# Sequence changes in an antibody Fv against a bacterial methyltransferase-domain protein

The target was a bacterial methylated-DNA-[protein]-cysteine S-methyltransferase DNA binding domain-containing protein.

Target sequence: MAPDRHQAIIDAIRDIPEGFVRTYGDVSPGAPRLSARLLATGQVPDGLPWWRVVRADGSLAVGEEQRQRLWAEGVPFKGNKVDLEIARIPHEP

Starting Fv, numbered sequentially along each chain: VH: QVQLQQSGPRLVRPSQTLSLTCAISGDSASISRHRYSWIRQSPSRGLEWLGRTHFFYPGRNDYAVSVKSRITVNPDTSRNQFTLQLNSVTPEDTALYYCARSDSTRHLLDIWGQGTLVTVSS VL: QSALTQPASVSGSPGQSITISCTGTSSNIGGYLFVSWYQQHPDKAPKVLLYEVSKRPSGVSSRFSGSKSGNTASLTISGLQAEDQADYHCSSPAGGGLAVFGGGTKLTVL

In silico complex, binder last:
């Protein structure tokens, strides 16, 4: 029985506004590998903004497509990592 | 279905502030997930993207370099609308102004308002 | 000046194919997978024609196709029809959350 947990992760990803990011841990508190697995296996609805989920240090798990999507949205970077001080929206409200 | 309805004056004097409103109707749950843009069109410059705002995160607005010093886009969450303010206008700001919704998944402007022709003239 | 360069006009006869180019720089067209095209009939707002270079939204004819090479994107219209007579605009991200448009191309169907 995991539908409530998976749906909560999906909702937390869906709610990330354009120009912002959350970390894998932000969208799946206490279980960041679960959110990574859901995204990696495609167990998410079409159109979900998967590119707005980044690693805890701001690095990108997916290649150039993720970077281009974030750049186009105006997400700031420090080097090759997202600047989490500016771009991160923690899970709230 | 989401719709964008524009309003505002059609004549503005030079040096004044051009002010236009875009009202968003339809699926209210999706309003906060999208960004909204202003675009203008003139025969000499074609389409010109002016800026984009979040409905609930206006501190993260993006503005075109050409107008950055004069432009503000403000959401009004209580009325589901947002406004364009362009200060210190000149006749070169005469254009057909559009508001539009951004679709960041497809990276396009998917819903456009009807357009407002604004003339800047003495 | 537009950030992206398009020909001012193109013409063709019904049934023919035509191509409209859109040239930018490595900071826009060349640096992104996200080129879009809009069709605009007189007195109407632009409408999405293509996105992500070559993808068609639901309801857009397969006669419209797109491609990109380096800093140049192309829109091809095959089997030209009278209702294709319109203005065509390309667009691209330009970094920092910015977007840019081409100057527009007027297509005349003769």
């Amino acid at each position: 029985m995991a539908p409530d947990r998976h749906q909560a992760i999906i909702d937390a990803i869906r709610d990330i506004p354009e120009g912002f990011v959350r970390t894998y841990g932000d969208v799946s508190p206490g279980a960041p590998r679960l959110s990574a697995r859901l995204l990696a296996t495609g167990q998410v609805p079409d159109g979900l903004p998967w590119w707005r989920v980044v690693r805890a240090d701001g690095s990108l798990a997916v290649g150039e497509e993720q970077r281009q999507r974030l750049w186009a949205e105006g997400v700031p970077f420090k080097g090759n990592k997202v600047d989490l001080e500016i771009a991160r929206i923690p899970h709230e409200p | 279905q989401v719709q964008l309805q524009q309003s505002g004056p059609r004549l503005v004097r030079p040096s004044q502030t051009l002010s236009l409103t875009c009202a968003i109707s339809g699926d209210s749950a999706s309003i906060s997930r999208h960004r909204y843009s202003w675009i203008r069109q003139s025969p000499s410059r074609g389409l010109e993207w002016l800026g984009r705002t979040h409905f609930f995160y206006p501190g993260r607005n993006d503005y075109a370099v050409s107008v950055k010093s004069r432009i503000t886009v403000n959401p009004d969450t209580s009325r589901n609308q947002f406004t364009l303010q362009l200060n210190s206008v000149t006749p070169e700001d005469t254009a057909l102004y559009y508001c539009a919704r951004s679709d960041s998944t497809r990276h396009l402007l998917d819903i456009w308002g009807q357009g407002t022709l604004v003339t800047v003239s003495s | 000046q537009s950030a992206l360069t398009q020909p001012a006009s193109v013409s063709g006869s019904p049934g023919q194919s035509i191509t409209i180019s859109c040239t930018g720089t490595s900071s826009n067209i060349g640096g992104y997978l996200f080129v879009s095209w809009y069709q605009q009939h007189p007195d109407k707002a632009p409408k999405v024609l293509l996105y992500e270079v070559s993808k068609r939204p639901s309801g857009v004819s397969s006669r419209f196709s797109g491609s990109k090479s380096g800093n140049t994107a192309s829109l091809t219209i095959s089997g030209l029809q009278a209702e294709d007579q319109a203005d065509y605009h390309c667009s691209s991200p330009a970094g920092g959350g910015l977007a840019v448009f081409g100057g527009g191309t007027k297509l005349t169907v003769l």

All structures and outcomes described here reflect how a predictive model saw the interface, and none was measured in a laboratory.

## Mutant 1

Heavy-chain R60→Y with light-chain G95→L ranked far worse than the starting design, which remained the reference. In CDR-H2, R60 had hydrogen-bonded to the backbone of target G19 and packed against target F20, while G95 in CDR-L3 had grazed target W71. The mutant could not be placed reliably on the target, and the effects of the two changes could not be separated.

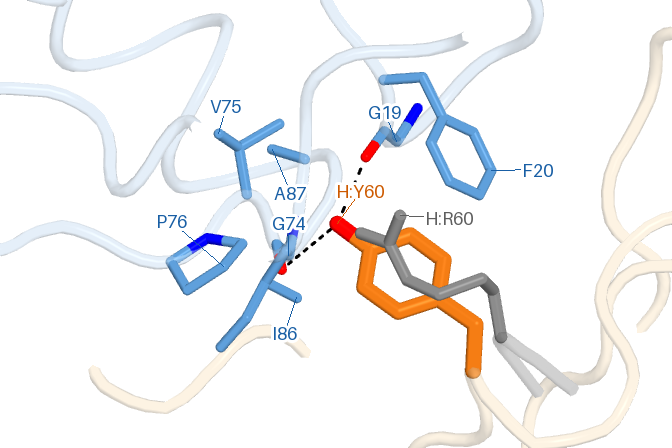
Heavy-chain R60→Y, with the old side chain in gray, the new one in orange and target residues including G19, F20 and G74 in blue. Only one of the repeated predictions is pictured each time, with dashes for its possible hydrogen bonds; the text goes by what most predictions agree on, which may be fewer bonds.

## Mutant 2

Heavy-chain R35→K with light-chain G31→A was computed to be strongly unfavorable and was discarded. R35 in CDR-H1 had formed a salt bridge with target E18 and a hydrogen bond to the target E73 backbone. The backbone of G31 in CDR-L1 had bonded to target Q68. Lysine keeps the charge but lacks arginine's branched array of donors, although without a dependable pose the cause remained unresolved.

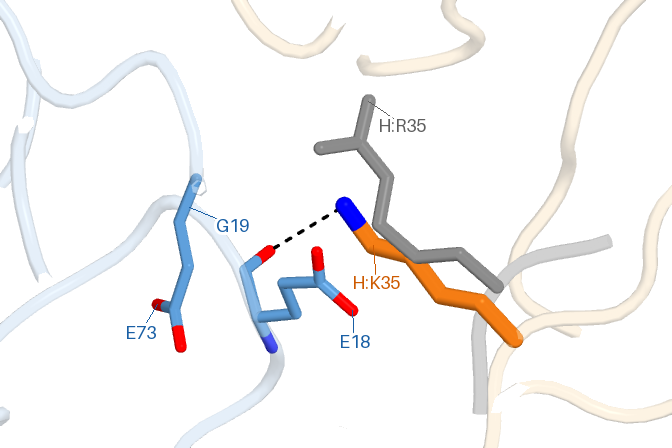
Heavy-chain R35→K beside target E18, G19 and E73.

## Mutant 3

The heavy-chain changes R35→S and H54→L together ranked better and gave the new reference. S35 hydrogen-bonded to target E18 in place of the arginine's salt bridge, and heavy-chain R52 took over the bond to the target E73 backbone. In CDR-H2, H54 had contacted target P17, E18 and F20 and bonded to the E18 backbone, whereas L54 only packed against E18. A smaller residue at 35 may have let heavy-chain R52 serve both target sites, but neither change was tested alone.

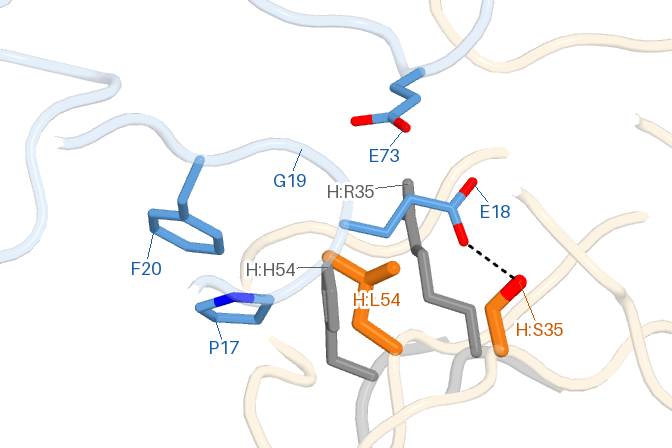
Heavy-chain H54→L and R35→S with target P17, E18, F20 and E73.

## Mutant 4

Heavy-chain R33→Y left the ranking about the same and was not retained. This CDR-H1 arginine had rested against target R14, while the tyrosine packed against target D15 and hydrogen-bonded to it. Heavy-chain F56 gained contact with target P17 and I89 as heavy-chain Y57 lost its packing against P17. The two arrangements appeared roughly equivalent.

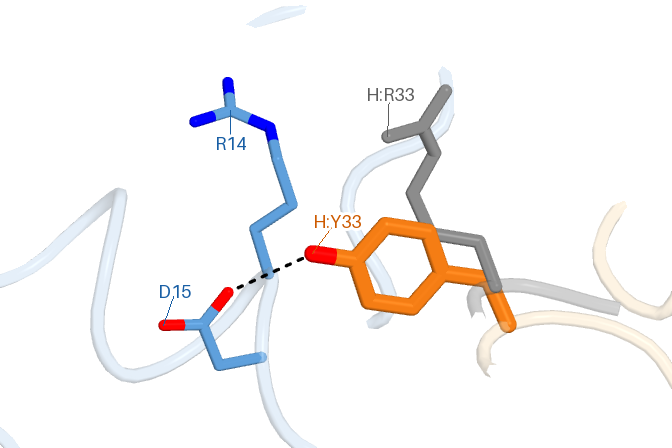
Heavy-chain R33→Y near target R14 and D15.

## Mutant 5

Combining heavy-chain R60→L with light-chain F34→D ranked far lower, and the reference stood. R60 had engaged target G19 and F20, and F34 in CDR-L1 had lain against target Q68 and R69. No reliable pose emerged. Leucine has no side-chain hydrogen-bond donor and aspartate lacks a broad packing face, so either change could have contributed.

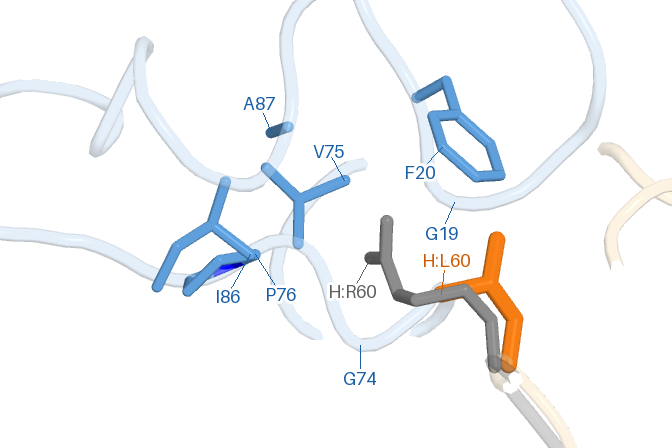
Heavy-chain R60→L, laid onto the earlier design's pose, near target G19, F20 and G74.

## Mutant 6

Light-chain G97→Y was computed to be unfavorable and was dropped. The CDR-L3 glycine had lightly touched target W71 through G74, whereas the tyrosine only brushed W71. Heavy-chain S35 and R52 lost their polar bonds to target E18, and the latter also released the target E73 backbone. Bulk in this light-chain loop therefore seemed to disturb the fit of the heavy chain.

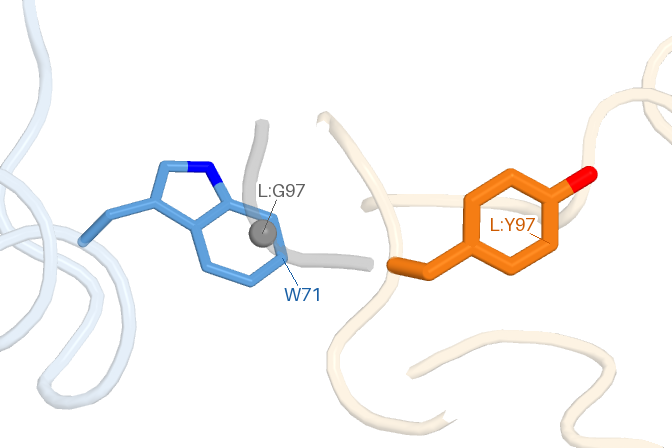
Light-chain G97→Y beside target W71, with the old binder laid onto the new pose.

## Mutant 7

Heavy-chain S104→K together with light-chain G97→Y ranked far worse, and neither was kept. S104 in CDR-H3 had hydrogen-bonded to target R52, and G97 had skimmed target W71 through G74. The mutant had no trustworthy pose. Because G97→Y alone had cost less, the lysine probably added a penalty, perhaps by bringing a long, positive side chain close to the target arginine.

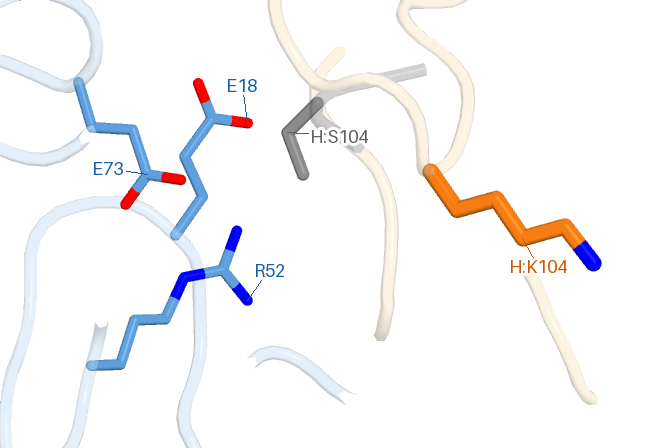
Heavy-chain S104→K, laid onto the earlier design's pose, with target E18, R52 and E73.

## Mutant 8

Heavy-chain F56→S was computed to be favorable and entered the reference. The phenylalanine had made no persistent target contact and the serine only grazed target P17, but contacts changed along CDR-H2. Heavy-chain P58 now packed against target F20, and heavy-chain R60 met target G74 and bonded to the target E73 backbone. Heavy-chain Y57 gave up its packing against target P17 and F20, and heavy-chain S35 its bond to target E18. The benefit was probably indirect, with the small side chain letting the loop settle differently.

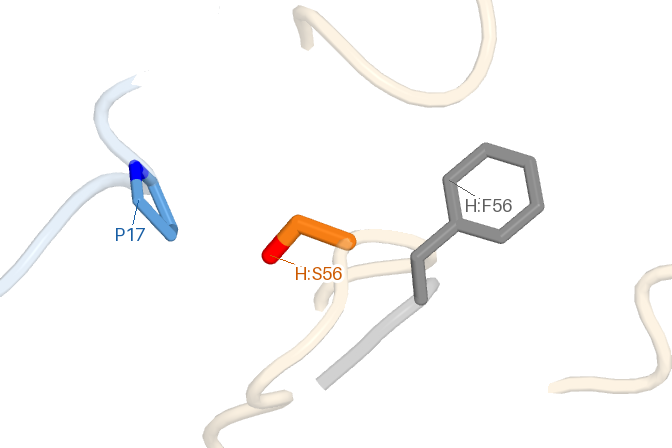
Heavy-chain F56→S near target P17, with the old binder laid onto the new pose.

## Mutant 9

With heavy-chain S35→R and light-chain Y32→F, the design ranked far lower and was set aside. S35 had scarcely touched target E18, whereas R35 packed against it and bonded to its backbone. However, heavy-chain R52 lost its bond to target E73, and heavy-chain L54 moved from target E18 to P17 and F20. In CDR-L1, F32 kept the tyrosine's contacts with target W71 and A72 but not Q68. Crowding around E18 was a plausible cause, though the paired changes left this uncertain.

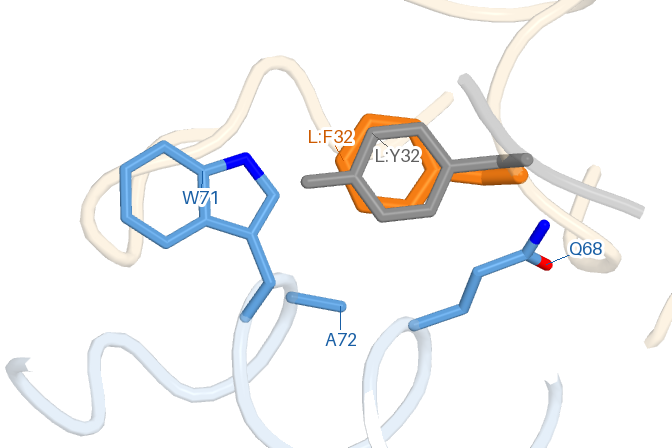
Light-chain Y32→F with target Q68, W71 and A72.

## Mutant 10

Light-chain G95→I ranked far worse and was not carried forward. The glycine had brushed target W71, while the isoleucine found no lasting contact. Heavy-chain P58 lost its packing against target F20, and heavy-chain R60 its contacts with target E73 and G74. Gains elsewhere, including a salt bridge from heavy-chain R33 to target D15, did not compensate. Consistent with mutant 1, CDR-L3 may have needed glycine's small size or backbone freedom here.

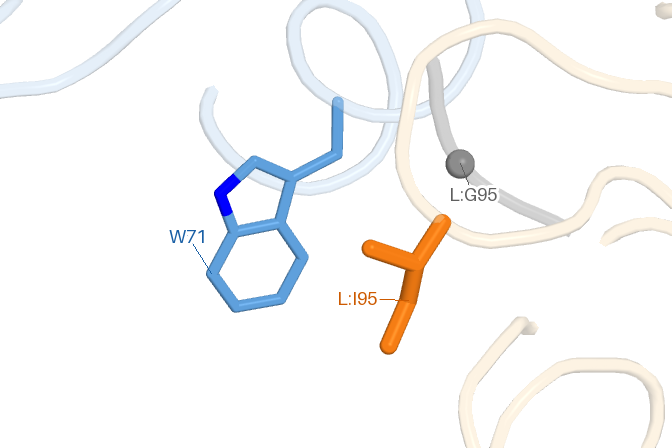
Light-chain G95→I and target W71.

## Mutant 11

The pairing of heavy-chain S35→N and light-chain P93→I was computed to be unfavorable, leaving the reference in place. N35 turned a marginal contact with target E18 into a hydrogen bond, and I93 in CDR-L3 packed against target A72 as the proline had. Although other contacts formed, heavy-chain R33, L54 and R60 lost packing against target R14, E18 and G74, respectively. These mixed shifts did not single out either change.

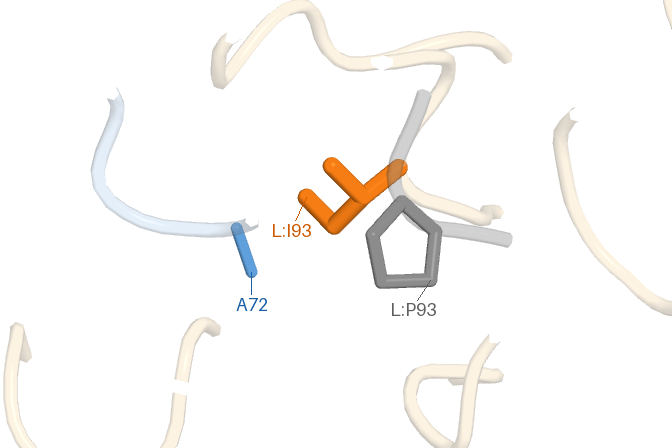
Light-chain P93→I beside target A72.

## Mutant 12

The light-chain changes Y32→F and L33→D ranked higher, and both joined the reference. Like the tyrosine, F32 lay against the helical target residues Q68, W71 and A72, and D33 preserved the leucine's backbone hydrogen bond to Q68. The unchanged contacts did not explain the gain. The presence of F32 here did, however, point toward heavy-chain R35 as the likelier liability in mutant 9.

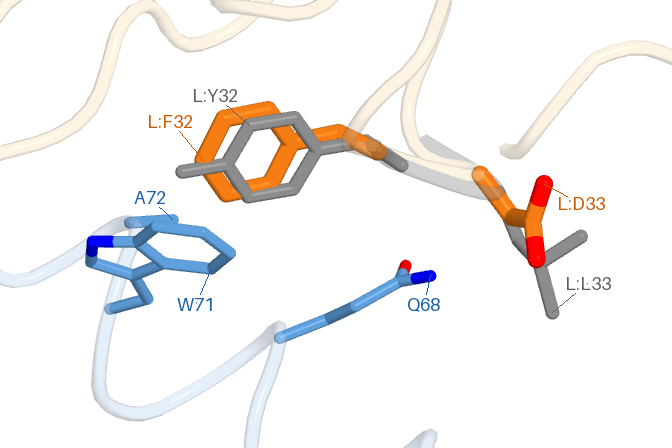
Light-chain Y32→F and L33→D with target Q68, W71 and A72.

## Mutant 13

Heavy-chain L108→F plus light-chain G96→N was computed to be highly unfavorable and was rejected. Neither residue at position 108 in CDR-H3 contacted the target consistently. G96 in CDR-L3 had shared a backbone-to-backbone hydrogen bond with target W71, whereas N96 only skimmed target W71 and G74. The pose shifted, and heavy-chain L54, S56 and P58 lost packing against target E18, P17 and F20, respectively. The lost bond suggested a role for the glycine, without excluding an indirect effect of F108.

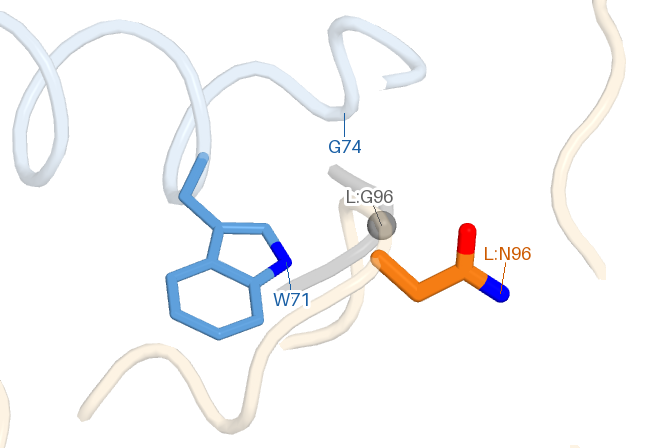
Light-chain G96→N near target W71 and G74.

## Mutant 14

Heavy-chain R52→N and L54→H jointly ranked worse, so the reference was kept. The CDR-H2 arginine had packed against target E18, formed a salt bridge with it and bonded to the target E73 backbone. N52 made no stable target contact, while H54 packed against E18 as the leucine had. Heavy-chain P58 and R60 also lost packing. The short, neutral asparagine probably could not bridge the two target sites, although its effect was not isolated.

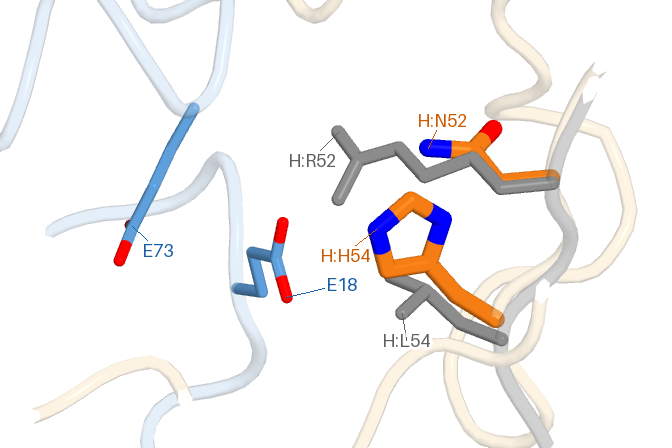
Heavy-chain R52→N and L54→H with target E18 and E73.

## Mutant 15

Light-chain G31→H was computed to be roughly neutral and was not adopted. A glancing contact with target Q68 became a hydrogen bond from the H31 backbone. Light-chain D33 gained a bond to Q68, heavy-chain S35 bonded to target E18, and heavy-chain H107 packed against target R69. These added contacts did not translate into a higher rank.

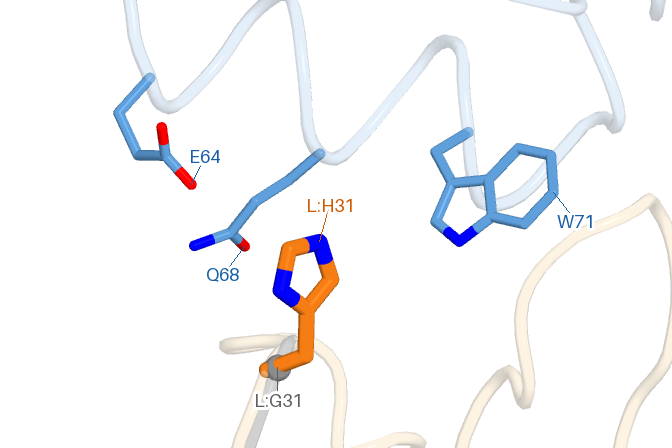
Light-chain G31→H near target E64, Q68 and W71.

## Mutant 16

The mutant carrying heavy-chain S35→N and S104→R ranked lower and was discarded. N35 hydrogen-bonded to target E18, which the serine had only grazed, and R104 bonded through its backbone to target R52, the partner of S104. Backbone bonds from heavy-chain T105 to target R69 and from light-chain D33 to target Q68 disappeared. A long cation at 104 may again have fitted poorly, but N35 had also appeared in the unfavorable mutant 11.

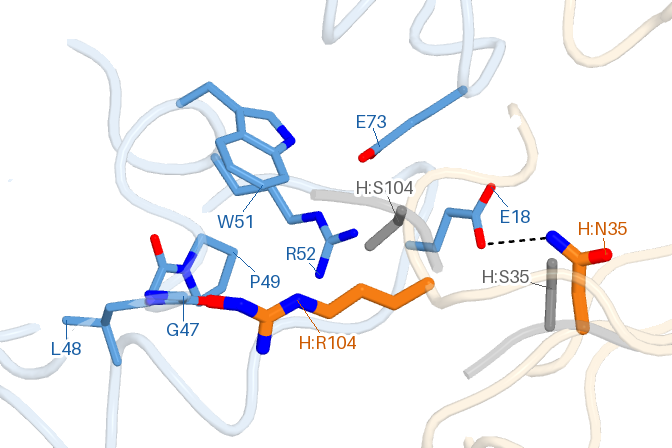
Heavy-chain S104→R and S35→N with target residues including E18, W51, R52 and E73.

## Mutant 17

Heavy-chain L54→Y combined with heavy-chain S104→K ranked far worse and did not replace the reference. L54 had packed against target E18, and S104 had bonded to target R52. The mutant's pose was too uncertain to assign contacts. The result agreed with the earlier signs against positive charge or bulk at 104, though the larger ring at 54 might also have mattered.

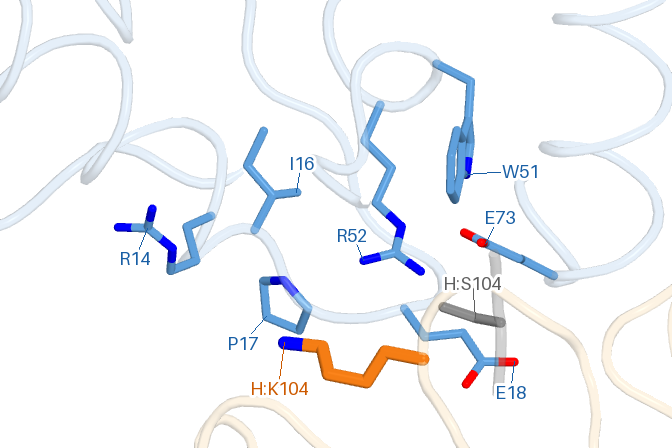
Heavy-chain S104→K among target residues including E18, W51 and R52.

## Mutant 18

Heavy-chain S35→D with heavy-chain Y57→F was computed to be unfavorable, and neither change was retained. Where S35 had lightly touched target E18, D35 brought a like charge close to it. F57 in CDR-H2 brushed target P17 just as the tyrosine had, but heavy-chain S56 lost its packing there. Repulsion between the carboxylates was the simplest, though unproven, explanation.

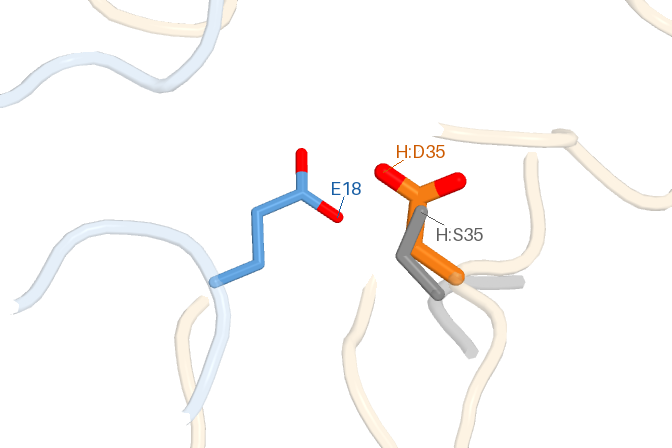
Heavy-chain S35→D beside target E18.

## Final design

The best design was mutant 12, which carried heavy-chain R35→S, H54→L and F56→S and light-chain Y32→F and L33→D. It ranked far better than the starting design, and its interface was predicted with confidence.

Final sequence: VH: QVQLQQSGPRLVRPSQTLSLTCAISGDSASISRHSYSWIRQSPSRGLEWLGRTLFSYPGRNDYAVSVKSRITVNPDTSRNQFTLQLNSVTPEDTALYYCARSDSTRHLLDIWGQGTLVTVSS VL: QSALTQPASVSGSPGQSITISCTGTSSNIGGFDFVSWYQQHPDKAPKVLLYEVSKRPSGVSSRFSGSKSGNTASLTISGLQAEDQADYHCSSPAGGGLAVFGGGTKLTVL

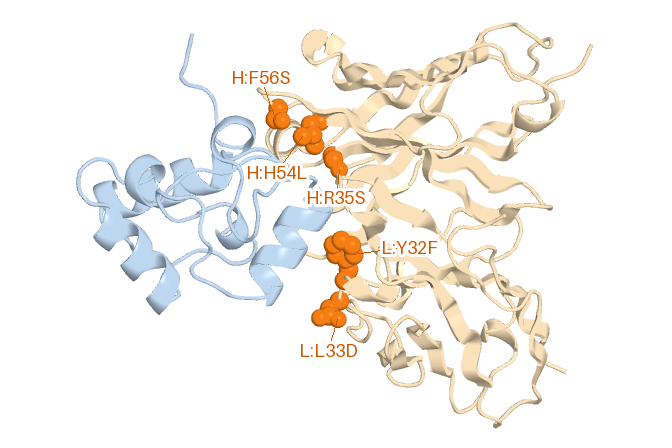
The final complex, with the target in pale blue, the binder in pale orange and side chains that differ from the start as orange spheres.

## What the predictions favored

On the heavy chain, the predictions favored arginines at 52 and 60. R52 paired with target E18 and reached the target E73 backbone, while R60 bonded to the backbone of target E73 and G74. Around them, heavy-chain L54 packed against target E18, and heavy-chain P58 against target F20 and I89. Small serines were preferred at heavy-chain 35, 56 and 104, the last bonding to target R52 while the neighboring T105 backbone bonded to target R69.

On the light chain, the favored design laid aromatic F32 and F34 against the target helix spanning Q68 to A72, supported by the D33 backbone and by P93. Glycine was preferred at light-chain 95, 96 and 97, with the latter two making backbone-to-backbone bonds to target W71 and A72, respectively.

The predictions disfavored bulk in that glycine stretch, long positive side chains at heavy-chain 104, larger or charged residues at heavy-chain 35, and replacement of heavy-chain R52 or R60. The evidence was most direct for light-chain G95 and G97, since the rest came from paired changes. Overall, extra contacts alone did not raise the rank, and the predictions favored compact residues around the contacting arginines and aromatic rings.